Student: How does a binder grip a surface where acidic side chains lie right beside greasy ones? That is the problem posed by this site on a plasmid stabilization protein from unclassified Opitutaceae.

The target sequence, possibly one domain of the protein, is MPPGYDFSLSSKAIRSLLGASTRWRRMTMDAIEQLAGNPFAEADLKESSSEGRTYPVVVRENIIITYWVDHGARIVHVMLIEFVKD

The starting nanobody is QVQLQESGGGLVQPGGSLRLSCAASGFTGDFLIMGWFRQAPGKEREFVAASLRIRGRTNYADSVKGRFTISTDNAKNTVYLQMNSLNSGDTAVYYCAAITRYSGRLTGPESYAYWGQGTQVTVSS

Folding the sequences together gives this model.
Amino acid sequence: MPPGYDFSLSSKAIRSLLGASTRWRRMTMDAIEQLAGNPFAEADLKESSSEGRTYPVVVRENIIITYWVDHGARIVHVMLIEFVKD
Amino acid sequence: QVQLQESGGGLVQPGGSLRLSCAASGFTGDFLIMGWFRQAPGKEREFVAASLRIRGRTNYADSVKGRFTISTDNAKNTVYLQMNSLNSGDTAVYYCAAITRYSGRLTGPESYAYWGQGTQVTVSS
């Protein structure tokens, strides 16, 4: 049974977390740990660049996480964290 | 109350194209996800495509990848489905659907709280 992956946060992701409430930060960190613990899980959505590269996107409640999985390094790289008001 | 209204259905020859539209009204917050399902006679309603409203982050059913494109116009609270290279297997009633609070499977109809009345797409020679 392989262990989960580590994770990293971009500077944009860090700024989003620093600007969030304690509740939102806690929920977001839980979601990131779930992604790192299940690095092969299928994402909810994909974001395509004009260059054809795609990035997985997961949605947890009102939290949107854009990431990619570096299987060579065994790291989930979190690129963006966005919070959507209901 | 929240209402979704589809338009753009019709009769088209194999290989043809149609563009469906779905306008949302009655919302006071942000939609999170808008999508399309379809149902052919005698079959279960199946997922076609969905998009995160704020930015074009998408999911497509395998049967439509490369032929269908979902897009959004946030200013109009509208989602579009451009359908190209249509074949007889695409004949169905197409339903617009929306999630305002996501807590489940994107491709399952049970995750969607709001539904349009449907628009018929018929592909025949």

Tutor: It has to cover the nonpolar groups without stranding charges away from water. Every structure here is computed, and each effect on binding is predicted from those modelled interfaces, not measured. Numbering runs sequentially along each chain, with no antibody scheme.

The target's strands present Leu45, Val57, Val59 and Ile64 among Asp44, Glu47 and Glu82. Nearby loops add Glu61, Val84, Lys85 and Asp86. Each step is compared with the baseline, the best design so far.

Student: What does R57T do in the nanobody's CDR2?

Tutor: The modelled interaction gets weaker. Binder Arg57 lies against target Leu45, Glu47 and Val57 and forms salt bridges with Glu47 and Glu82. Threonine keeps much of the packing but has no charge. Losing the bridges probably outweighs the gains elsewhere, which include a hydrogen bond from binder Arg55 to target Thr66. The baseline stays.

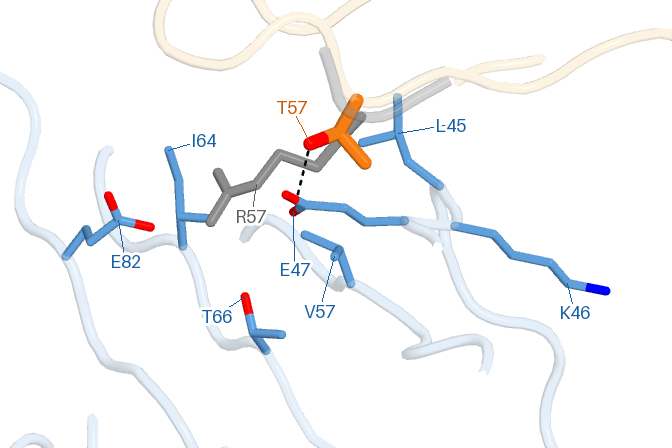
R57T near target Leu45, Glu47, Val57 and Glu82, with the old side chain gray, the new one orange and target residues blue. Here and below, any dashes link polar atoms that lie close in one sampled model; only those that persist from model to model count as bonds in the text.

Student: And R101L, in CDR3?

Tutor: It scores below the baseline and is dropped. Binder Arg101 pairs with target Glu61, which leucine cannot do. A greasy group plausibly suits this acidic loop poorly, but the variant's placement is too uncertain to confirm that.

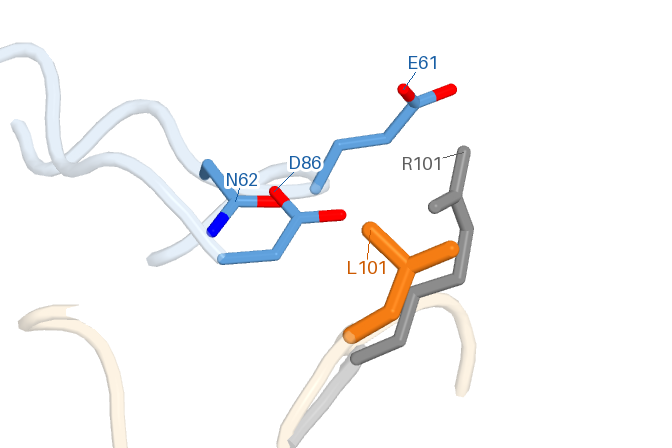
R101L beside target Glu61, Asn62 and Asp86.

Student: What about L32A in CDR1?

Tutor: That is expected to reduce affinity greatly, so leucine stays. Binder Leu32 rests against target Val59 and Val84, and with alanine the model finds no reliable arrangement. A lone methyl group may be too little to fill the space or support the loop.

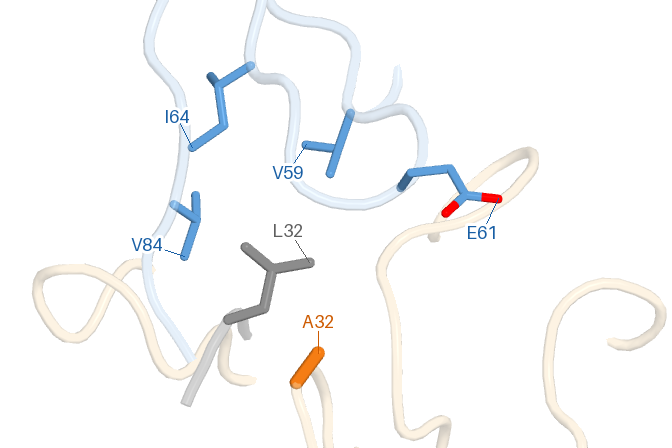
L32A with target Val59, Ile64 and Val84.

Student: How does T58A fare in CDR2?

Tutor: The modelled interaction weakens, and the edit is set aside. Binder Thr58 makes a backbone-to-backbone hydrogen bond with target Lys46. Alanine has the same backbone groups, so that contact doesn't explain the result, and the new pose is uncertain. Perhaps threonine's branched side chain favors the extended shape the bond needs.

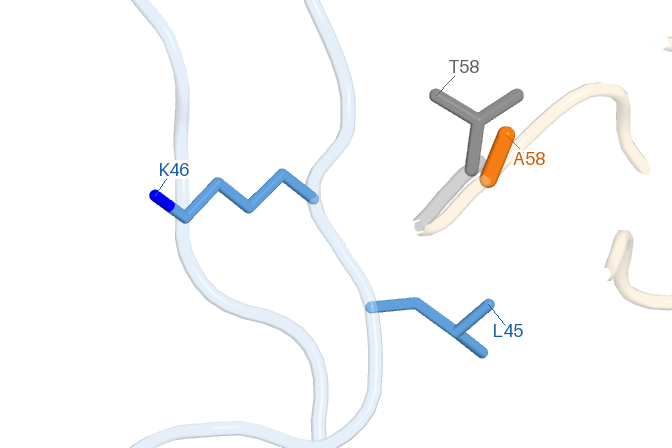
T58A next to target Leu45 and Lys46.

Student: Staying in CDR2, what happens with A50Q?

Tutor: It scores far below the baseline and goes no further. Binder Ala50 only grazes target Leu45. Glutamine is longer and polar, so it may crowd a tight, greasy spot, though no dependable pose emerges to show it.

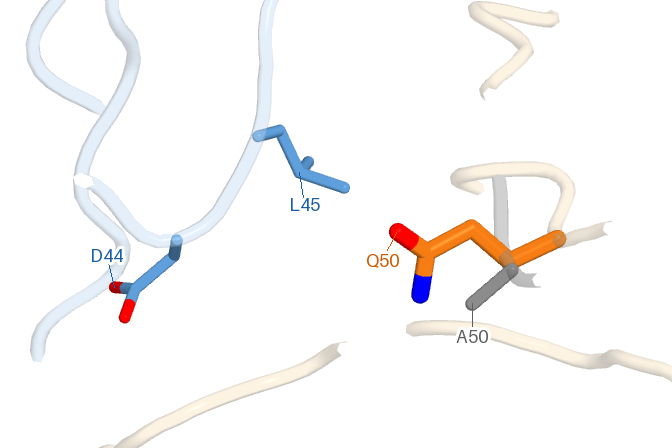
A50Q near target Asp44 and Leu45.

Student: What about L32V/R57S together?

Tutor: The modelled interaction gets stronger, and the pair enters the baseline. Binder Ser57 gives up arginine's salt bridges but touches target Leu45 and hydrogen-bonds to Glu47. Val32 lacks the steady contact leucine had, while its neighbors engage: binder Asp30 makes a backbone hydrogen bond with target Lys85, and Phe31 meets target Val59 and Asn62.

Neither edit can be credited alone. The bridge from binder Arg101 to target Glu61 also disappears, so that bridge is apparently dispensable here.

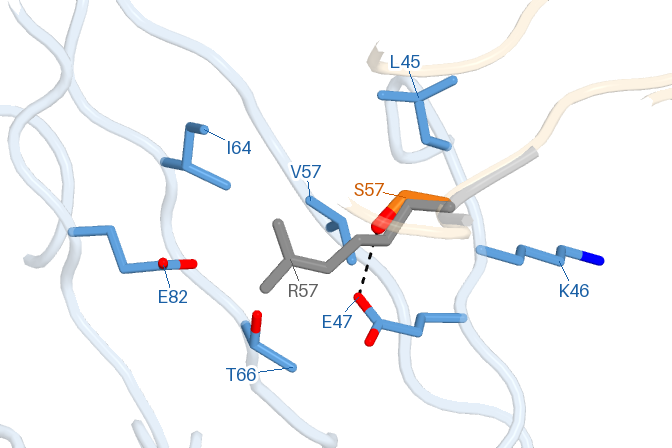
R57S with target Leu45, Glu47, Val57 and Glu82.

Student: From there, what does F31Y/R55S do, in CDR1 and CDR2?

Tutor: It is expected to reduce affinity sharply, and neither edit is kept. Binder Phe31 contacts target Val59, Asn62 and Val84 and bonds through its backbone to Lys85, whereas tyrosine merely brushes Val84. Binder Arg55 bridges target Glu47 and Glu82 and hydrogen-bonds to Thr66, whereas serine manages only a hydrogen bond to Glu47. Leaving those acids without a positive partner looks costly, but either edit could be responsible.

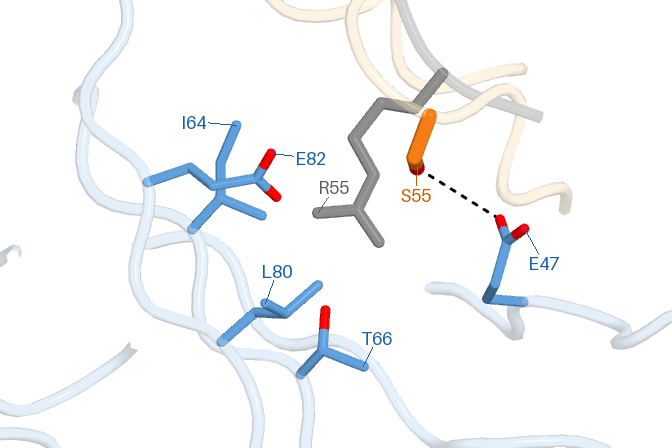
R55S facing target Glu47, Thr66 and Glu82.

Student: And L106R in CDR3?

Tutor: The modelled interaction gets much weaker, so leucine remains. Binder Leu106 sits against target Asp44, which might seem to invite a positive charge. Yet arginine ends up near target Arg60, and the pose shifts, breaking the CDR1 contacts with target Lys85, Val59 and Asn62. Repulsion between like charges is a likely cause.

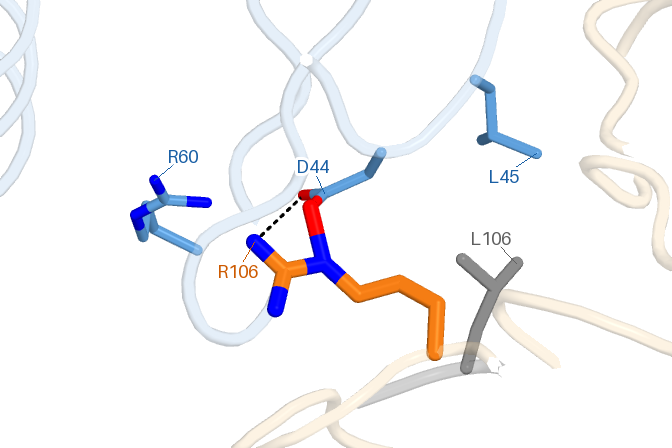
L106R among target Asp44, Leu45 and Arg60.

Student: What comes of G29P in CDR1?

Tutor: It scores above the baseline and is carried forward. Binder Gly29 skims target Lys85 and Asp86, and proline skims only Asp86, so direct contact explains little. Proline restricts a backbone that glycine leaves flexible, and the loop seems to resettle. Binder Val32 now reaches target Ile64 and Val84, and Asp30 leans on Lys85. In exchange, Asp30 loses its backbone bond and Phe31 leaves Val59 and Asn62.

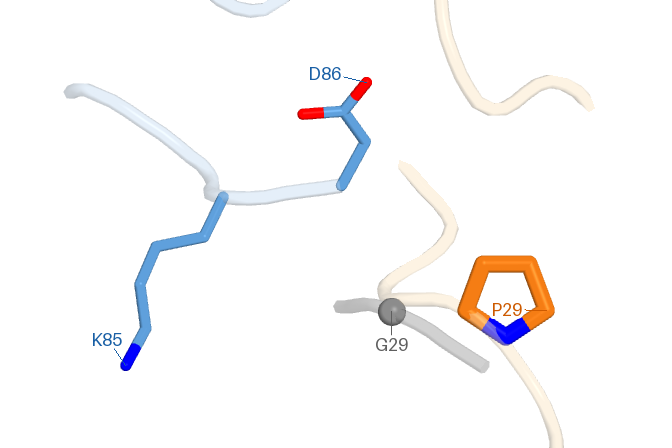
G29P beside target Lys85 and Asp86.

Student: How about P29M/R55K?

Tutor: The pair is expected to reduce affinity, and the baseline holds. Binder Lys55 preserves arginine's bridges to target Glu47 and Glu82 and its bond to Thr66. Met29 lightly touches target Val84 and Lys85 instead of Asp86, while binder Asp30 comes off Lys85 and Val32 comes off Ile64. That suggests a loosened CDR1, although lysine is not tested alone and may share the cost.

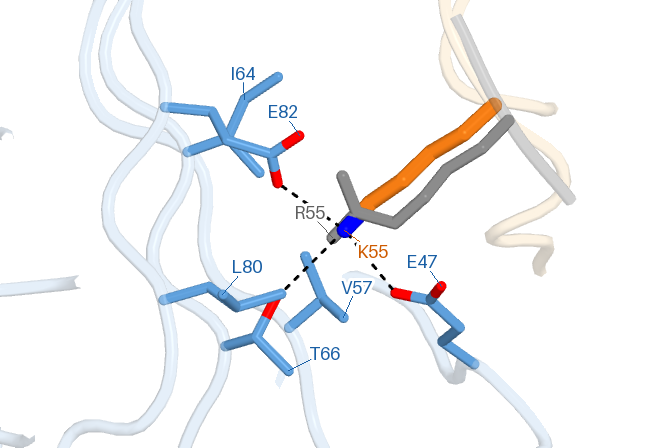
R55K with target Glu47, Thr66 and Glu82.

Student: What does I33A do in CDR1?

Tutor: It scores far below the baseline, so isoleucine is retained. Binder Ile33 lies against target Val59, and with alanine the complex cannot be placed with confidence. The larger side chain probably shields that valine from water and may also brace the nanobody's loops.

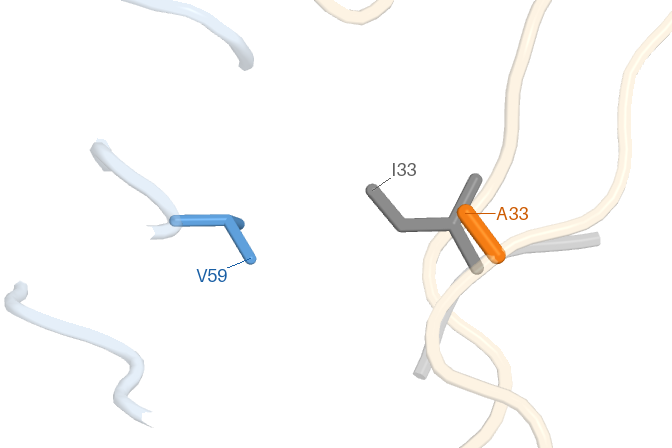
I33A next to target Val59.

Student: Back in CDR2, what about S57N?

Tutor: The modelled interaction becomes far weaker, and serine stays. Binder Ser57 hydrogen-bonds to target Glu47 and touches Val57. Asparagine contacts Leu45 and Val57 but directs its hydrogen bond to the backbone of target Tyr55. Binder Arg55 also loses its bridge to Glu47. New packing and a new backbone bond nearby apparently cannot make up for leaving that carboxylate unpartnered.

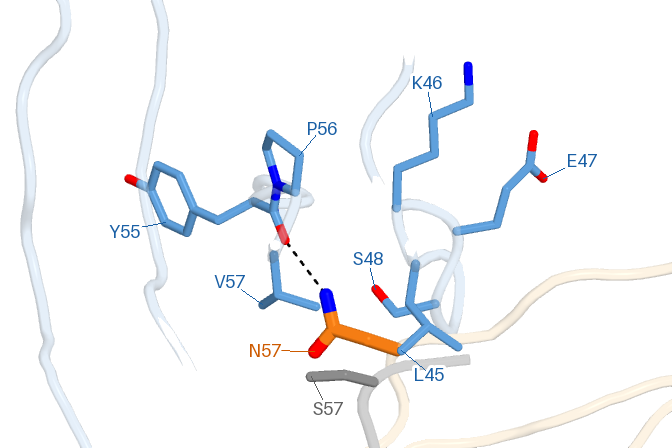
S57N near target Leu45, Glu47, Tyr55 and Val57.

Student: And D30L in CDR1?

Tutor: It is expected to reduce affinity and is not adopted. Binder Asp30 touches target Lys85, while leucine spreads across Val84, Lys85 and Asp86. The broader contact doesn't account for the decline. Aspartate may simply suit a charged, wet edge beside a lysine better.

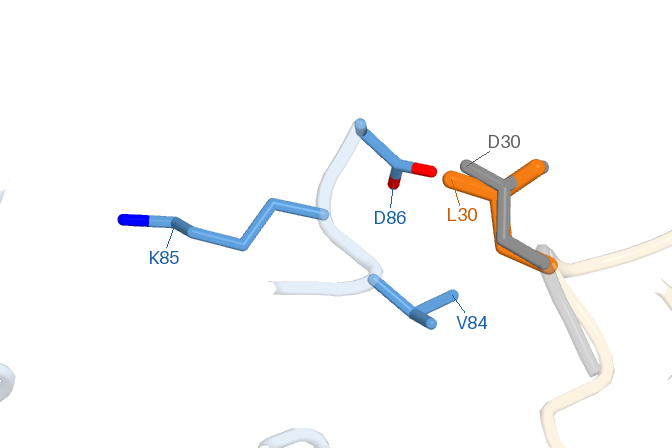
D30L with target Val84, Lys85 and Asp86.

Student: What happens with S57T?

Tutor: It scores well below the baseline, a large drop, so serine again remains. Binder Thr57 lies against target Leu45, Lys46, Glu47 and Val57 but lacks serine's hydrogen bond to Glu47. Its extra methyl may turn the hydroxyl away. One reading fits every residue tried here: arginine and serine give the Glu47 side chain a polar partner, while threonine and asparagine do not.

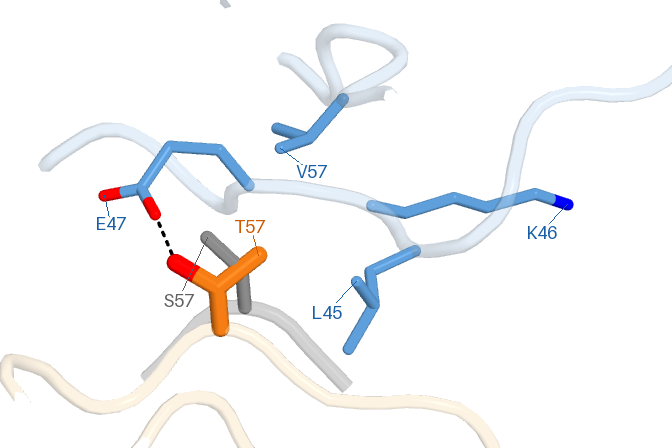
S57T beside target Leu45, Lys46, Glu47 and Val57.

Student: What does Y102L do in CDR3?

Tutor: It is expected to enhance affinity and joins the baseline. Binder Tyr102 hydrogen-bonds to target Asp44 and touches Asp44 and Val59. Leucine lets go of Asp44 but keeps the Val59 contact and a backbone hydrogen bond with Glu61. Meanwhile binder Val32 reaches target Val59, Arg101 bridges to Asp86, and Leu106 meets Asp44. The smaller side chain may let these neighbors settle closer.

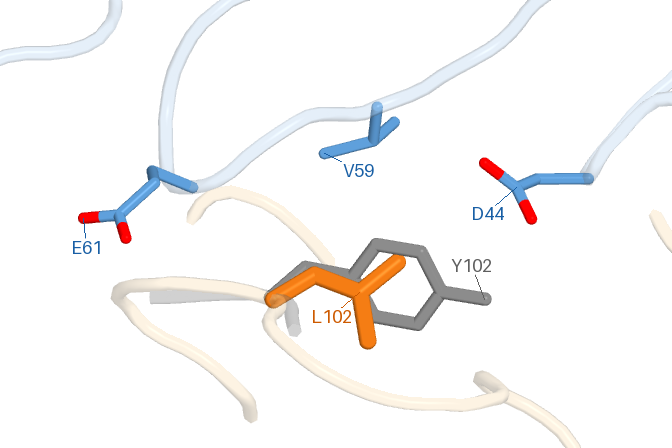
Y102L among target Asp44, Val59 and Glu61.

Student: And S103T, next door?

Tutor: The modelled interaction is essentially unchanged, so the baseline stands. Binder Ser103 has no consistent contact, and threonine only brushes target Glu61. The bridge from binder Arg101 to target Asp86 vanishes at no evident cost.

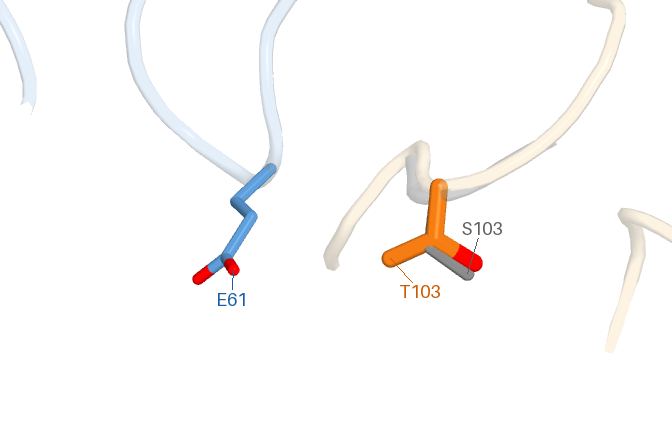
S103T near target Glu61.

Student: Which design comes out best overall?

Tutor: The one carrying G29P/L32V/R57S/Y102L. It scores far above the starting nanobody, and its interface is predicted with confidence.

Its sequence is QVQLQESGGGLVQPGGSLRLSCAASGFTPDFVIMGWFRQAPGKEREFVAASLRIRGSTNYADSVKGRFTISTDNAKNTVYLQMNSLNSGDTAVYYCAAITRLSGRLTGPESYAYWGQGTQVTVSS

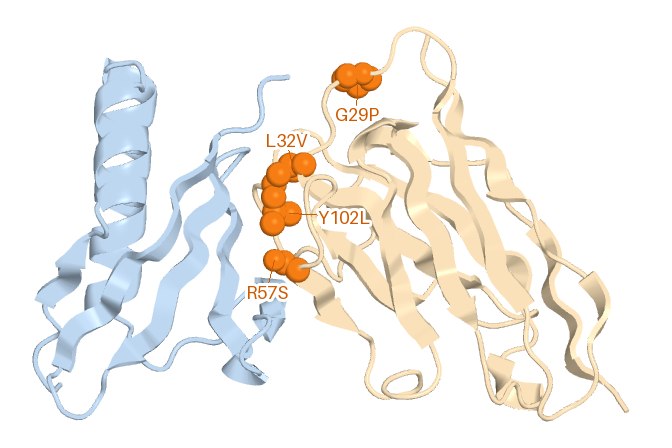
The whole final complex, with the target pale blue, the binder pale orange and side chains that differ from the start as orange spheres.

Student: So what does this target want from a binder?

Tutor: The predictions favor aliphatic cover for its greasy center. Binder Val32, Ile33 and Leu102 gather on target Val59, Leu52 and Ile54 join Val32 on Ile64, and Leu106 lies over Asp44 and Leu45. Proline at binder position 29 appears to set up CDR1, with aspartate preferred to leucine at 30.

Around that center, they favor well-aimed polar partners. Binder Arg55 serves target Glu47, Glu82 and Thr66, Ser57 bonds to Glu47, and Arg101 faces Glu61 and Asp86, despite nearby Arg23. Binder Thr58, Asn59 and Leu102 bond to the target's backbone.

They disfavor trimming binder positions 32, 33 or 58 to alanine, glutamine at 50, leucine at 101, and arginine at 106 near target Arg60. At 57, they disfavor threonine and asparagine, whose extra packing seems a poor trade for a bond to target Glu47.